# Mutating an antibody Fv against an Eggerthella sinensis response regulator

The target was a response regulator transcription factor from Eggerthella sinensis, possibly a single domain of it: EAPEDAARRLSQSIVARCDEIAAAYALSPRETEVFMLLAQGRTCSFVQEELVLAESTVKTHMSHIYGKLGVSGRQEMMDLLFGESKEKTGA

The starting Fv, with heavy chain (HC) and light chain (LC) each numbered sequentially: VH: QVQLVESGGGVVQPGGSLRLSCAASGFTFSKSPMHWVRQVPGKGLEWVAIIIGLGDLKYYADSVQGRFTISRDNSKKTLFLRMNSLRAEDTAVYYCAKEDNDVQFIAYWGQGTLVTVSS VL: DIQMTQSPSTLSASVGDRVTITCRASQGKLLEIAWYQQKPGKAPKLLIYKNSNLQSGVPSRFSGSGSGTEFTLTITSLQPEDFATYYCQQDSLRQTFGQGTKVEIK

Modelled complex:
Amino acid sequence: EAPEDAARRLSQSIVARCDEIAAAYALSPRETEVFMLLAQGRTCSFVQEELVLAESTVKTHMSHIYGKLGVSGRQEMMDLLFGESKEKTGA
Amino acid sequence: QVQLVESGGGVVQPGGSLRLSCAASGFTFSKSPMHWVRQVPGKGLEWVAIIIGLGDLKYYADSVQGRFTISRDNSKKTLFLRMNSLRAEDTAVYYCAKEDNDVQFIAYWGQGTLVTVSS
Amino acid sequence: DIQMTQSPSTLSASVGDRVTITCRASQGKLLEIAWYQQKPGKAPKLLIYKNSNLQSGVPSRFSGSGSGTEFTLTITSLQPEDFATYYCQQDSLRQTFGQGTKVEIK
């Protein structure tokens, strides 16, 4: 199996997990785009450039994402993504 | 200025297929979430599908899941909706729609294209 | 999916009246919604976004309020051009619309 094919399958698995989380926690379309980039290890400045958003707007989205997911920051978000999640806050 | 122009509507028999197109201009197409929304004449709005440009995430209304496919060609700035296994209840005006980046809700709509599914 | 239920389905009113339309979500603690106006044969027009913000060019007689699962659209002095159908829409991935509220001439 070619290395690029293995990497593509791993990337698709991460996308599928993010898709499950975004749907389960009712993320908005823009929140999902930001979440997907953050989950793939992208920086806040990368998100700003990629999505053509101001820094304050990205930080607002990050706050809303963390609130919807019931996590306090990036580490807890990553734990949720990979099965070490905290209990969801609210309904 | 944002412009969205739908095409590809028409009359089709039940069980048939159709592909709708939406030509987009005036914004960075590849980085914008794009929607299809439909409306049976005289009835309410029904959201159909979204494609999130980065990562190609796609979500569908339950009523069309498994039958419709949303896709995009970023080089041609064109959004598509492929509709298979069409039913009478799919008869509607189909709108292409774009969110406003700052507002983060649909703010730009095409004029719509009519799909009629009848024998 | 989050279901959006509008009330009333139809509302009869006269020019100058104050009208209120309610939209209730089946779930959603941090949900934000938009309101749209639609006239026959036309695409919908965004009026209110993120519960209470007026879209550019929308008259100030329109206002939105609410949070959590209950939201309202208010028109404080109904004008002839306001006879239309109004829809709420929620901001999650499956951007479901309410079923609509038709505002008719009394």

All structures and effects on binding were predicted by computer, not measured.

1. The first mutant was HC L57Y/Q104S. HC Leu57 had packed against target Asp19 and Met36, while HC Gln104 lay against Arg30 and hydrogen-bonded to His61. Versus the starting design, the mutant was predicted to bind far worse. It could not be placed reliably on the target, so neither mutation could be singled out.

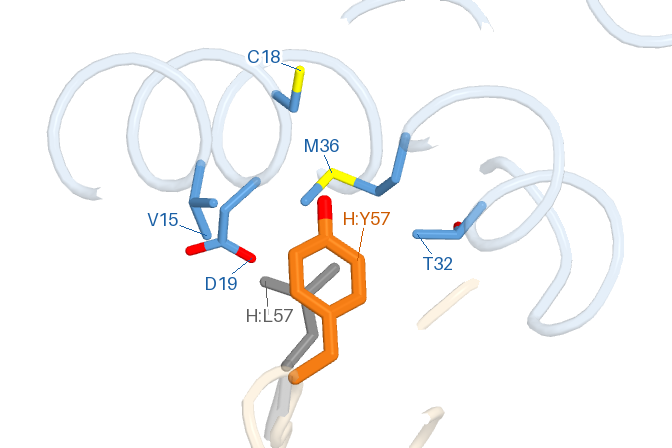
HC L57Y overlaid on the earlier pose near target Asp19 and Met36, with the old side chain gray, the new one orange and target residues blue. These views use one predicted model apiece and draw its polar contacts as dashes; some don't hold up in repeat predictions, and the text doesn't count them.

2. HC D102E and LC K29L changed an aspartate with no lasting target contact and a lysine that grazed target Gly90 and Ala91. According to the structural model, the pair greatly decreased binding. No dependable pose emerged, and the sparse original contacts did not explain the loss.

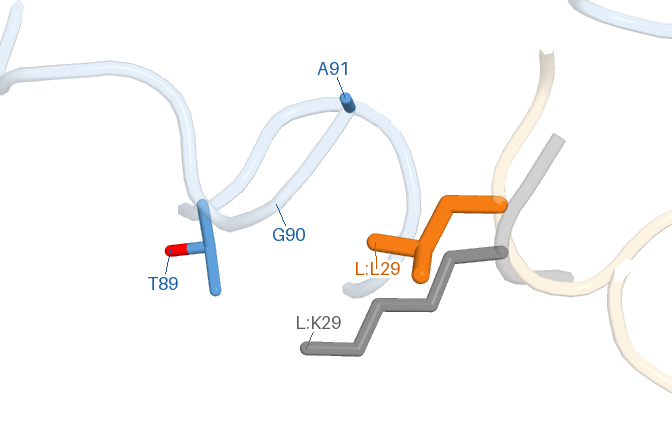
LC K29L overlaid on the earlier pose near target Thr89, Gly90 and Ala91.

3. HC P33S/L57M was combined with LC D91H/R94T. HC Pro33 had rested on target Pro29, and HC Leu57 on Asp19 and Met36. LC Asp91 had brushed Ser28, Pro29 and Lys68, while LC Arg94 had no steady partner. Here predicted binding fell sharply. The complex was too uncertain to reveal a cause.

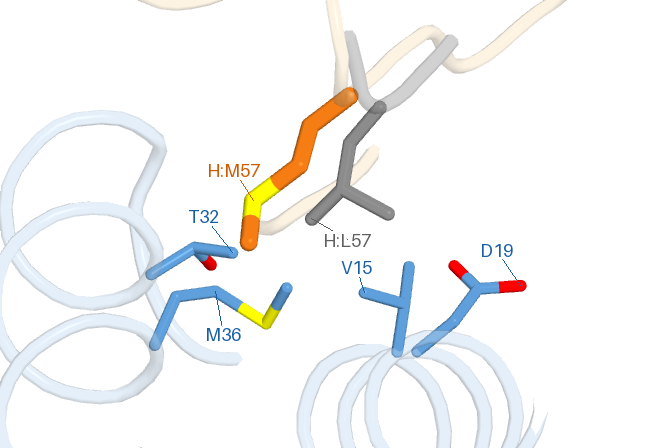
HC L57M overlaid on the earlier pose near target Val15, Asp19 and Met36.

4. LC E32L/D91Y replaced two acidic residues that lightly touched the target, LC Glu32 at His64 and LC Asp91 at Ser28, Pro29 and Lys68. With these in place, the modelled Fv bound far worse. No credible pose was found, leaving open whether lost charge or added bulk mattered.

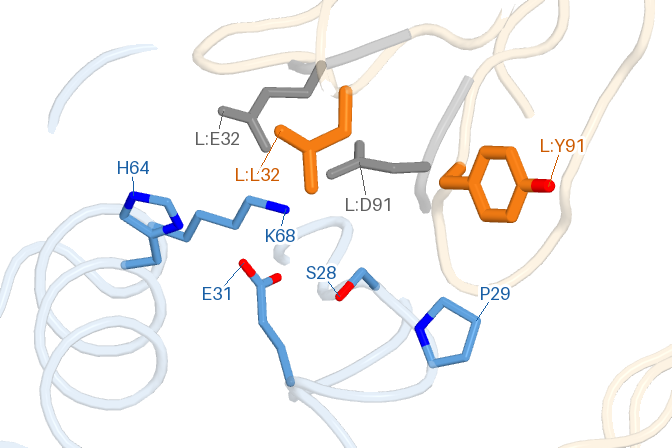
LC E32L/D91Y overlaid on the earlier pose near target Ser28, Pro29, His64 and Lys68.

5. HC I50Y/Y59V/E99P came with LC R94N. HC Ile50 and Glu99 had packed on target Pro29, HC Tyr59 had hydrogen-bonded to Asp19, and LC Arg94 had no regular contact. Predicted binding after these mutations was reduced, and the starting design stayed best. The pose was again unreliable, although valine could not have kept tyrosine's side-chain hydrogen bond.

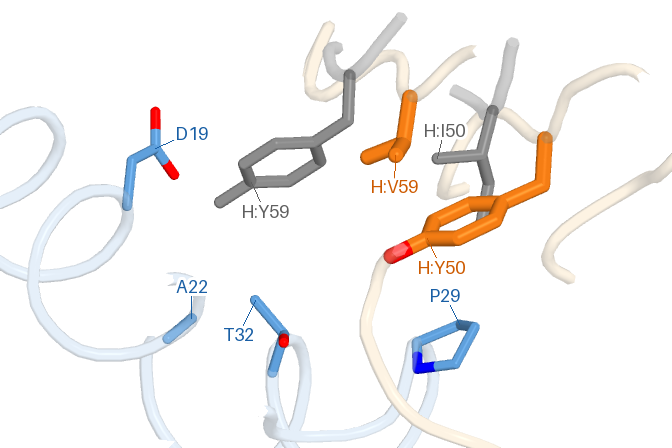
HC I50Y/Y59V with target Asp19, Ala22, Pro29 and Thr32.

6. HC G53A/G55Y gave side chains to two glycines in CDR-H2. HC Gly53 had just reached target Glu33, and HC Gly55 had no stable contact. Versus the starting design, the mutant was predicted to bind far better, and it became the best design so far. The backbones of HC Ala53 and Leu54 hydrogen-bonded to target Glu33, while HC Tyr55 packed on Val15 and hydrogen-bonded to Gln40. HC Lys31 also settled against target Val52. Replacing flexible glycines may have steadied the loop while the tyrosine extended the interface, but their shares could not be separated.

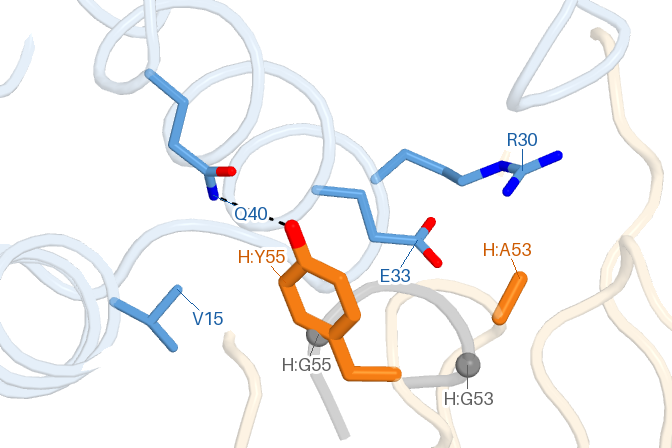
HC G53A/G55Y with target Val15, Glu33 and Gln40.

7. In LC K29N/D91Q, the lysine had been hydrogen-bonded to the backbone of target Gly67, and the aspartate had skimmed Leu27, Ser28, Pro29 and Lys68. According to the structural model, binding was essentially unaffected, and the pair was not kept. LC Asn29 lost the hydrogen bond, while LC Gln91 packed on target Ser28. Either the bond was worth little or the changes offset each other.

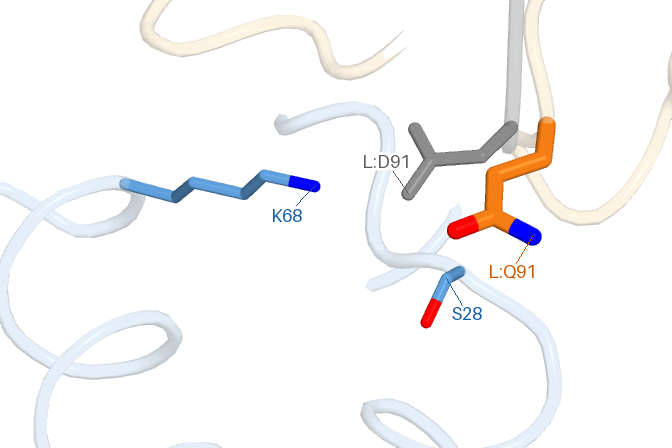
LC D91Q with target Ser28 and Lys68.

8. HC Y59F and LC D91L altered the tyrosine hydrogen-bonded to target Asp19 and the aspartate loosely facing Ser28 and Pro29. Here the mutations lowered predicted binding greatly. HC Phe59 still packed on target Asp19 but had no hydroxyl to offer its carboxylate, and LC Leu91 packed on Ser28 and Pro29. The missing hydrogen bond was a likely cause, though the leucine could also have contributed.

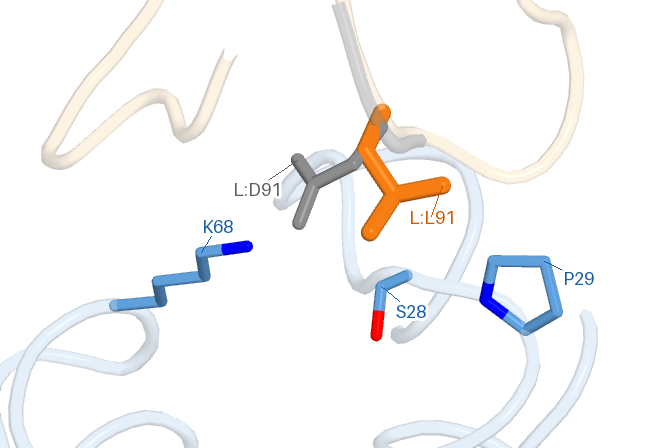
LC D91L with target Ser28, Pro29 and Lys68.

9. HC K31Y was paired with LC E32Y. HC Lys31 had formed a salt bridge with target Glu50, hydrogen-bonded to Arg30 and the Glu50 backbone, and packed on Val52. LC Glu32 had lain on target His64, near the like-charged Glu31. With both tyrosines in place, the Fv was expected to bind worse. They kept only the packing on target Val52 and His64. Losing the lysine's polar contacts probably outweighed any relief of repulsion.

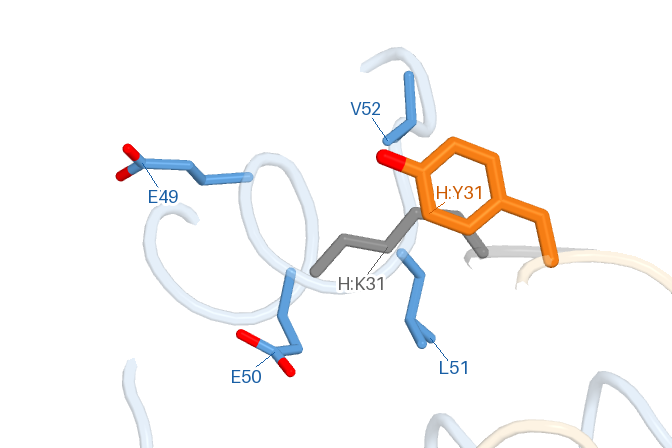
HC K31Y with target Glu50, Leu51 and Val52.

10. HC Y55F/L57Q changed the tyrosine that engaged target Val15 and Gln40 and the leucine resting on Met36. Computed binding after these mutations was reduced. HC Phe55 packed on target Val15 and Met36, and HC Gln57 on Val15, but the hydrogen bond to Gln40 was gone. This suggested that the hydroxyl mattered beyond the ring's packing, although the glutamine's effect was not isolated.

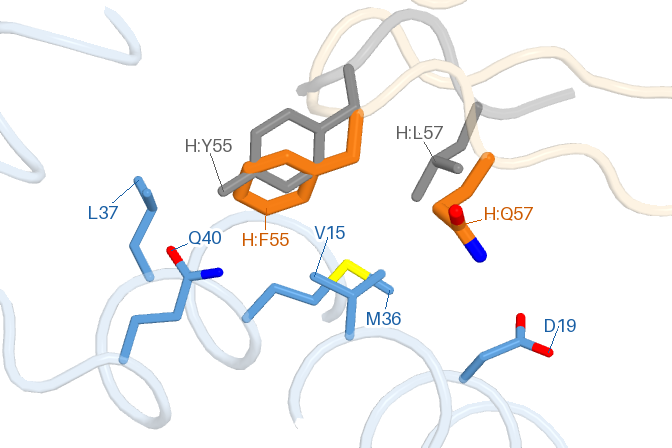
HC Y55F/L57Q with target Val15, Met36 and Gln40.

11. HC K31E/I52H replaced the lysine paired with target Glu50 and an isoleucine packed on Glu33. Versus the best design so far, the mutant was predicted to bind far worse. HC His52 packed on target Pro29 and hydrogen-bonded to Glu33, but HC Glu31 only brushed Arg30 and Val52. The charge reversal removed the salt bridge and put an acid beside an acidic stretch of the target, a plausible source of the loss.

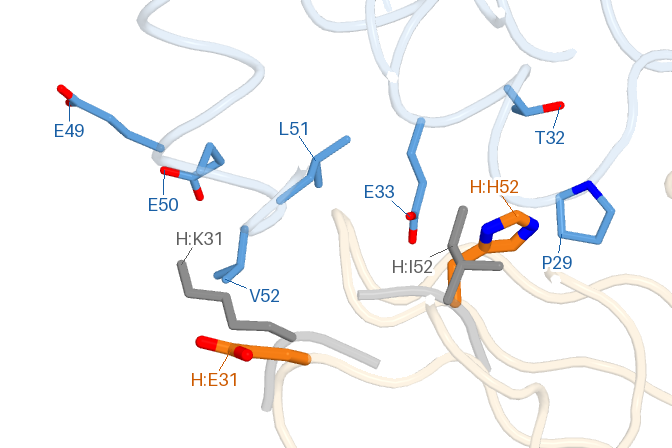
HC K31E/I52H with target Pro29, Glu33, Glu49, Glu50 and Val52.

12. HC A53S and LC D91N changed the alanine whose backbone bonded to target Glu33 and the aspartate at the fringe of Ser28 and Pro29. According to the structural model, binding stayed about the same, and neither was retained. HC Ser53 kept the backbone bond and added a side-chain bond to target Glu33, while LC Asn91 remained marginal. The extra bond may merely have replaced one to water.

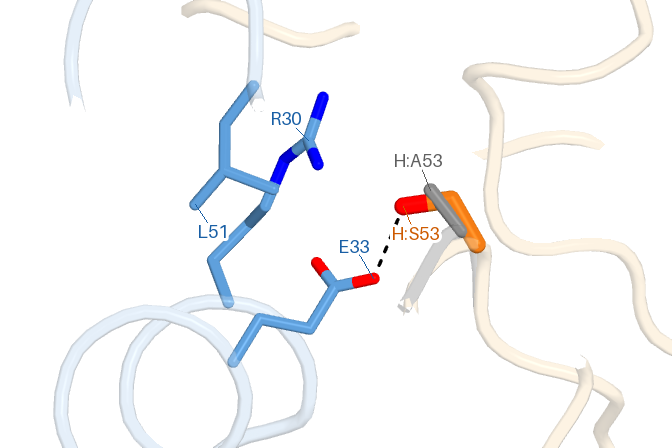
HC A53S with target Arg30, Glu33 and Leu51.

13. HC Y55E/E99D/N101Y was joined by LC K29E. HC Tyr55 had engaged target Val15 and Gln40, and LC Lys29 the Gly67 backbone. HC Glu99 had lightly touched target Pro29 and Arg30, and HC Asn101 had grazed Arg30, Val52, Leu53 and Thr57. Here predicted binding dropped steeply. The pose shifted, the bonds to target Gln40 and Gly67 vanished, and HC Lys31 no longer packed on Val52. No single cause could be assigned.

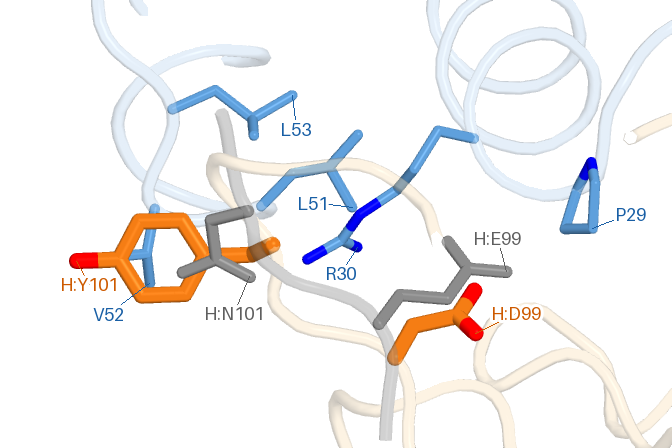
HC E99D/N101Y with target Pro29, Arg30, Val52 and Leu53.

14. HC L57M and LC K29V replaced the leucine on target Met36 and the lysine bonded to the Gly67 backbone. With these in place, the Fv was expected to bind about equally well, and the best design so far stood. HC Met57 spread across target Val15, Asp19 and Met36, while LC Val29 only skimmed Gly67 and Lys68. As in mutant 7, the lysine's hydrogen bond appeared dispensable.

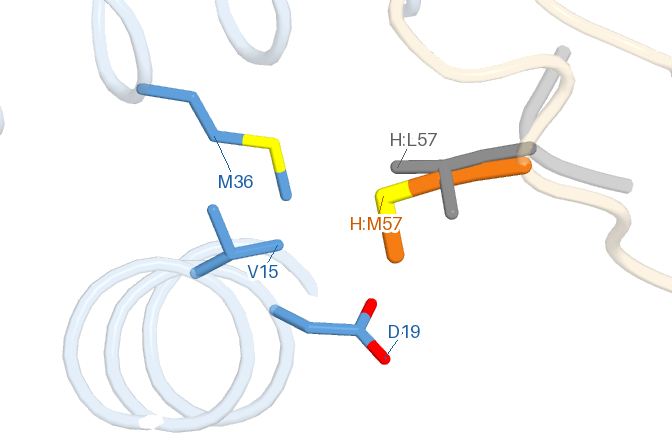
HC L57M with target Val15, Asp19 and Met36.

15. HC P33I/I52L changed a proline packed on target Arg30 and an isoleucine packed on Glu33. Predicted binding after these mutations was improved, and both were carried forward. HC Ile33 covered target Pro29, Arg30 and Glu33, HC Leu52 stayed on Glu33, and HC Asn101 gained a hydrogen bond to Arg30. The aliphatic pair probably fitted more closely against the proline ring and the nonpolar stems of the charged side chains.

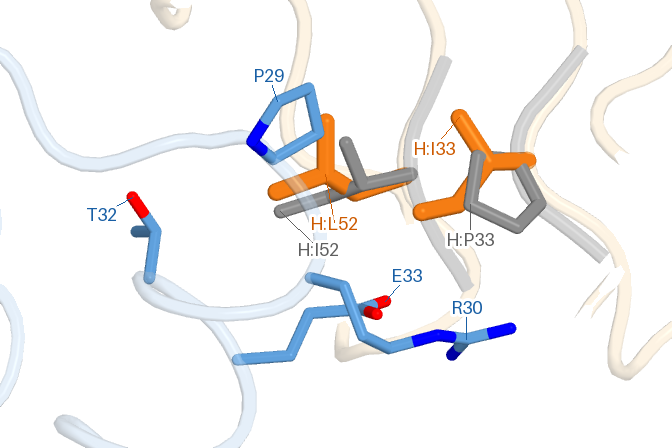
HC P33I/I52L with target Pro29, Arg30, Thr32 and Glu33.

16. HC L57N/D102E/Q104S was combined with LC S92T. HC Leu57 had packed on target Met36, HC Asp102 had only just reached Thr57, and HC Gln104 had hydrogen-bonded to His61. LC Ser92 had rested on target Ala26. Versus the best design so far, the mutant was predicted to bind better, and all four mutations were kept. HC Glu102 packed on target Leu53, Ala54 and Thr57, hydrogen-bonding to Thr57 and the Ala54 backbone. HC Asn57 and Ser104 made only faint contact, LC Thr92 stayed on target Ala26, and HC Leu54 traded Met36 for Glu50 and Leu51. Glutamate's longer reach may have helped, but D102E and Q104S had each appeared in unfavorable early mutants, so any benefit could depend on context.

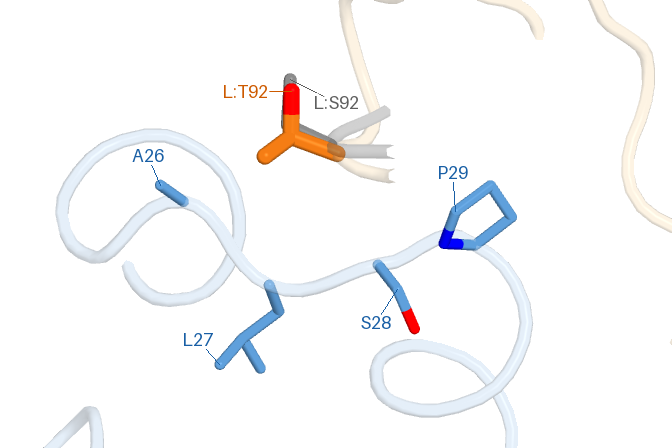
LC S92T with target Ala26, Leu27, Ser28 and Pro29.

17. HC Y55I and LC D91R replaced the tyrosine engaging target Val15, Met36 and Gln40 and the aspartate grazing Ser28 and Pro29. According to the structural model, the pair decreased binding, and it was dropped. HC Ile55 kept the packing but not the Gln40 hydrogen bond, while LC Arg91 lay on target Ser28. HC Lys31 also lost its salt bridge, and HC Leu54 its packing on target Glu50 and Leu51. These losses probably contributed, though either mutation could have been responsible.

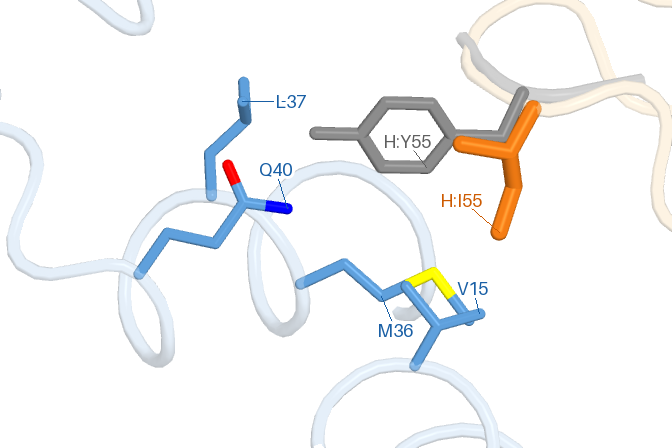
HC Y55I with target Val15, Met36 and Gln40.

The best design overall was mutant 16, carrying HC P33I/I52L/G53A/G55Y/L57N/D102E/Q104S and LC S92T. It had a confidently modelled interface and was predicted to bind far better than the starting design.

Its sequence was: VH: QVQLVESGGGVVQPGGSLRLSCAASGFTFSKSIMHWVRQVPGKGLEWVAIILALYDNKYYADSVQGRFTISRDNSKKTLFLRMNSLRAEDTAVYYCAKEDNEVSFIAYWGQGTLVTVSS VL: DIQMTQSPSTLSASVGDRVTITCRASQGKLLEIAWYQQKPGKAPKLLIYKNSNLQSGVPSRFSGSGSGTEFTLTITSLQPEDFATYYCQQDTLRQTFGQGTKVEIK

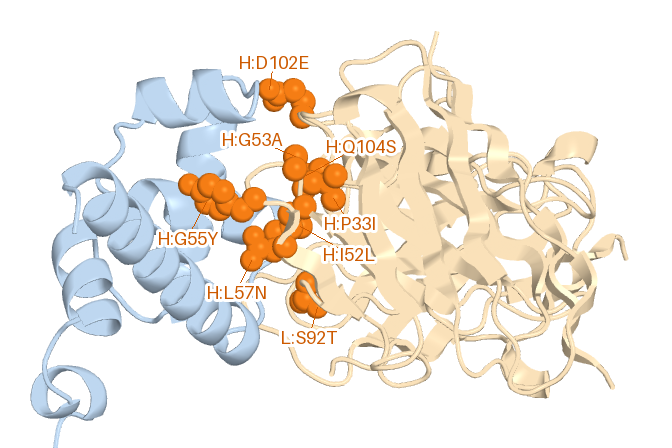
The final complex, with the target pale blue, the binder pale orange and side chains that differ from the start as orange spheres.

Against this target, the predictions favored aliphatic side chains over its Pro29 to Glu33 segment, supplied by HC Ile33, Ile50 and Leu52 and LC Leu93, whose backbone also bonded to target Leu27. A small residue at HC 53, alanine or serine, suited a loop whose backbone bonded to target Glu33.

Around this core, they favored specific polar partners: HC Tyr55 for target Gln40, HC Tyr59 for Asp19, HC Lys31 for Glu50, HC Asn101 for Arg30 and, in the final setting, HC Glu102 for Ala54 and Thr57. LC Leu30 and Glu32 covered the target's His64 to Lys68 edge. HC 57 and LC 29 tolerated several side chains once CDR-H2 had been mutated, and LC 91 accepted amides.

The changes to avoid were removing the hydroxyl at HC 55 or 59, removing the positive charge at HC 31, and placing aromatic, leucine or arginine side chains at LC 91. Every such mutant was predicted to bind worse, although each carried other mutations too.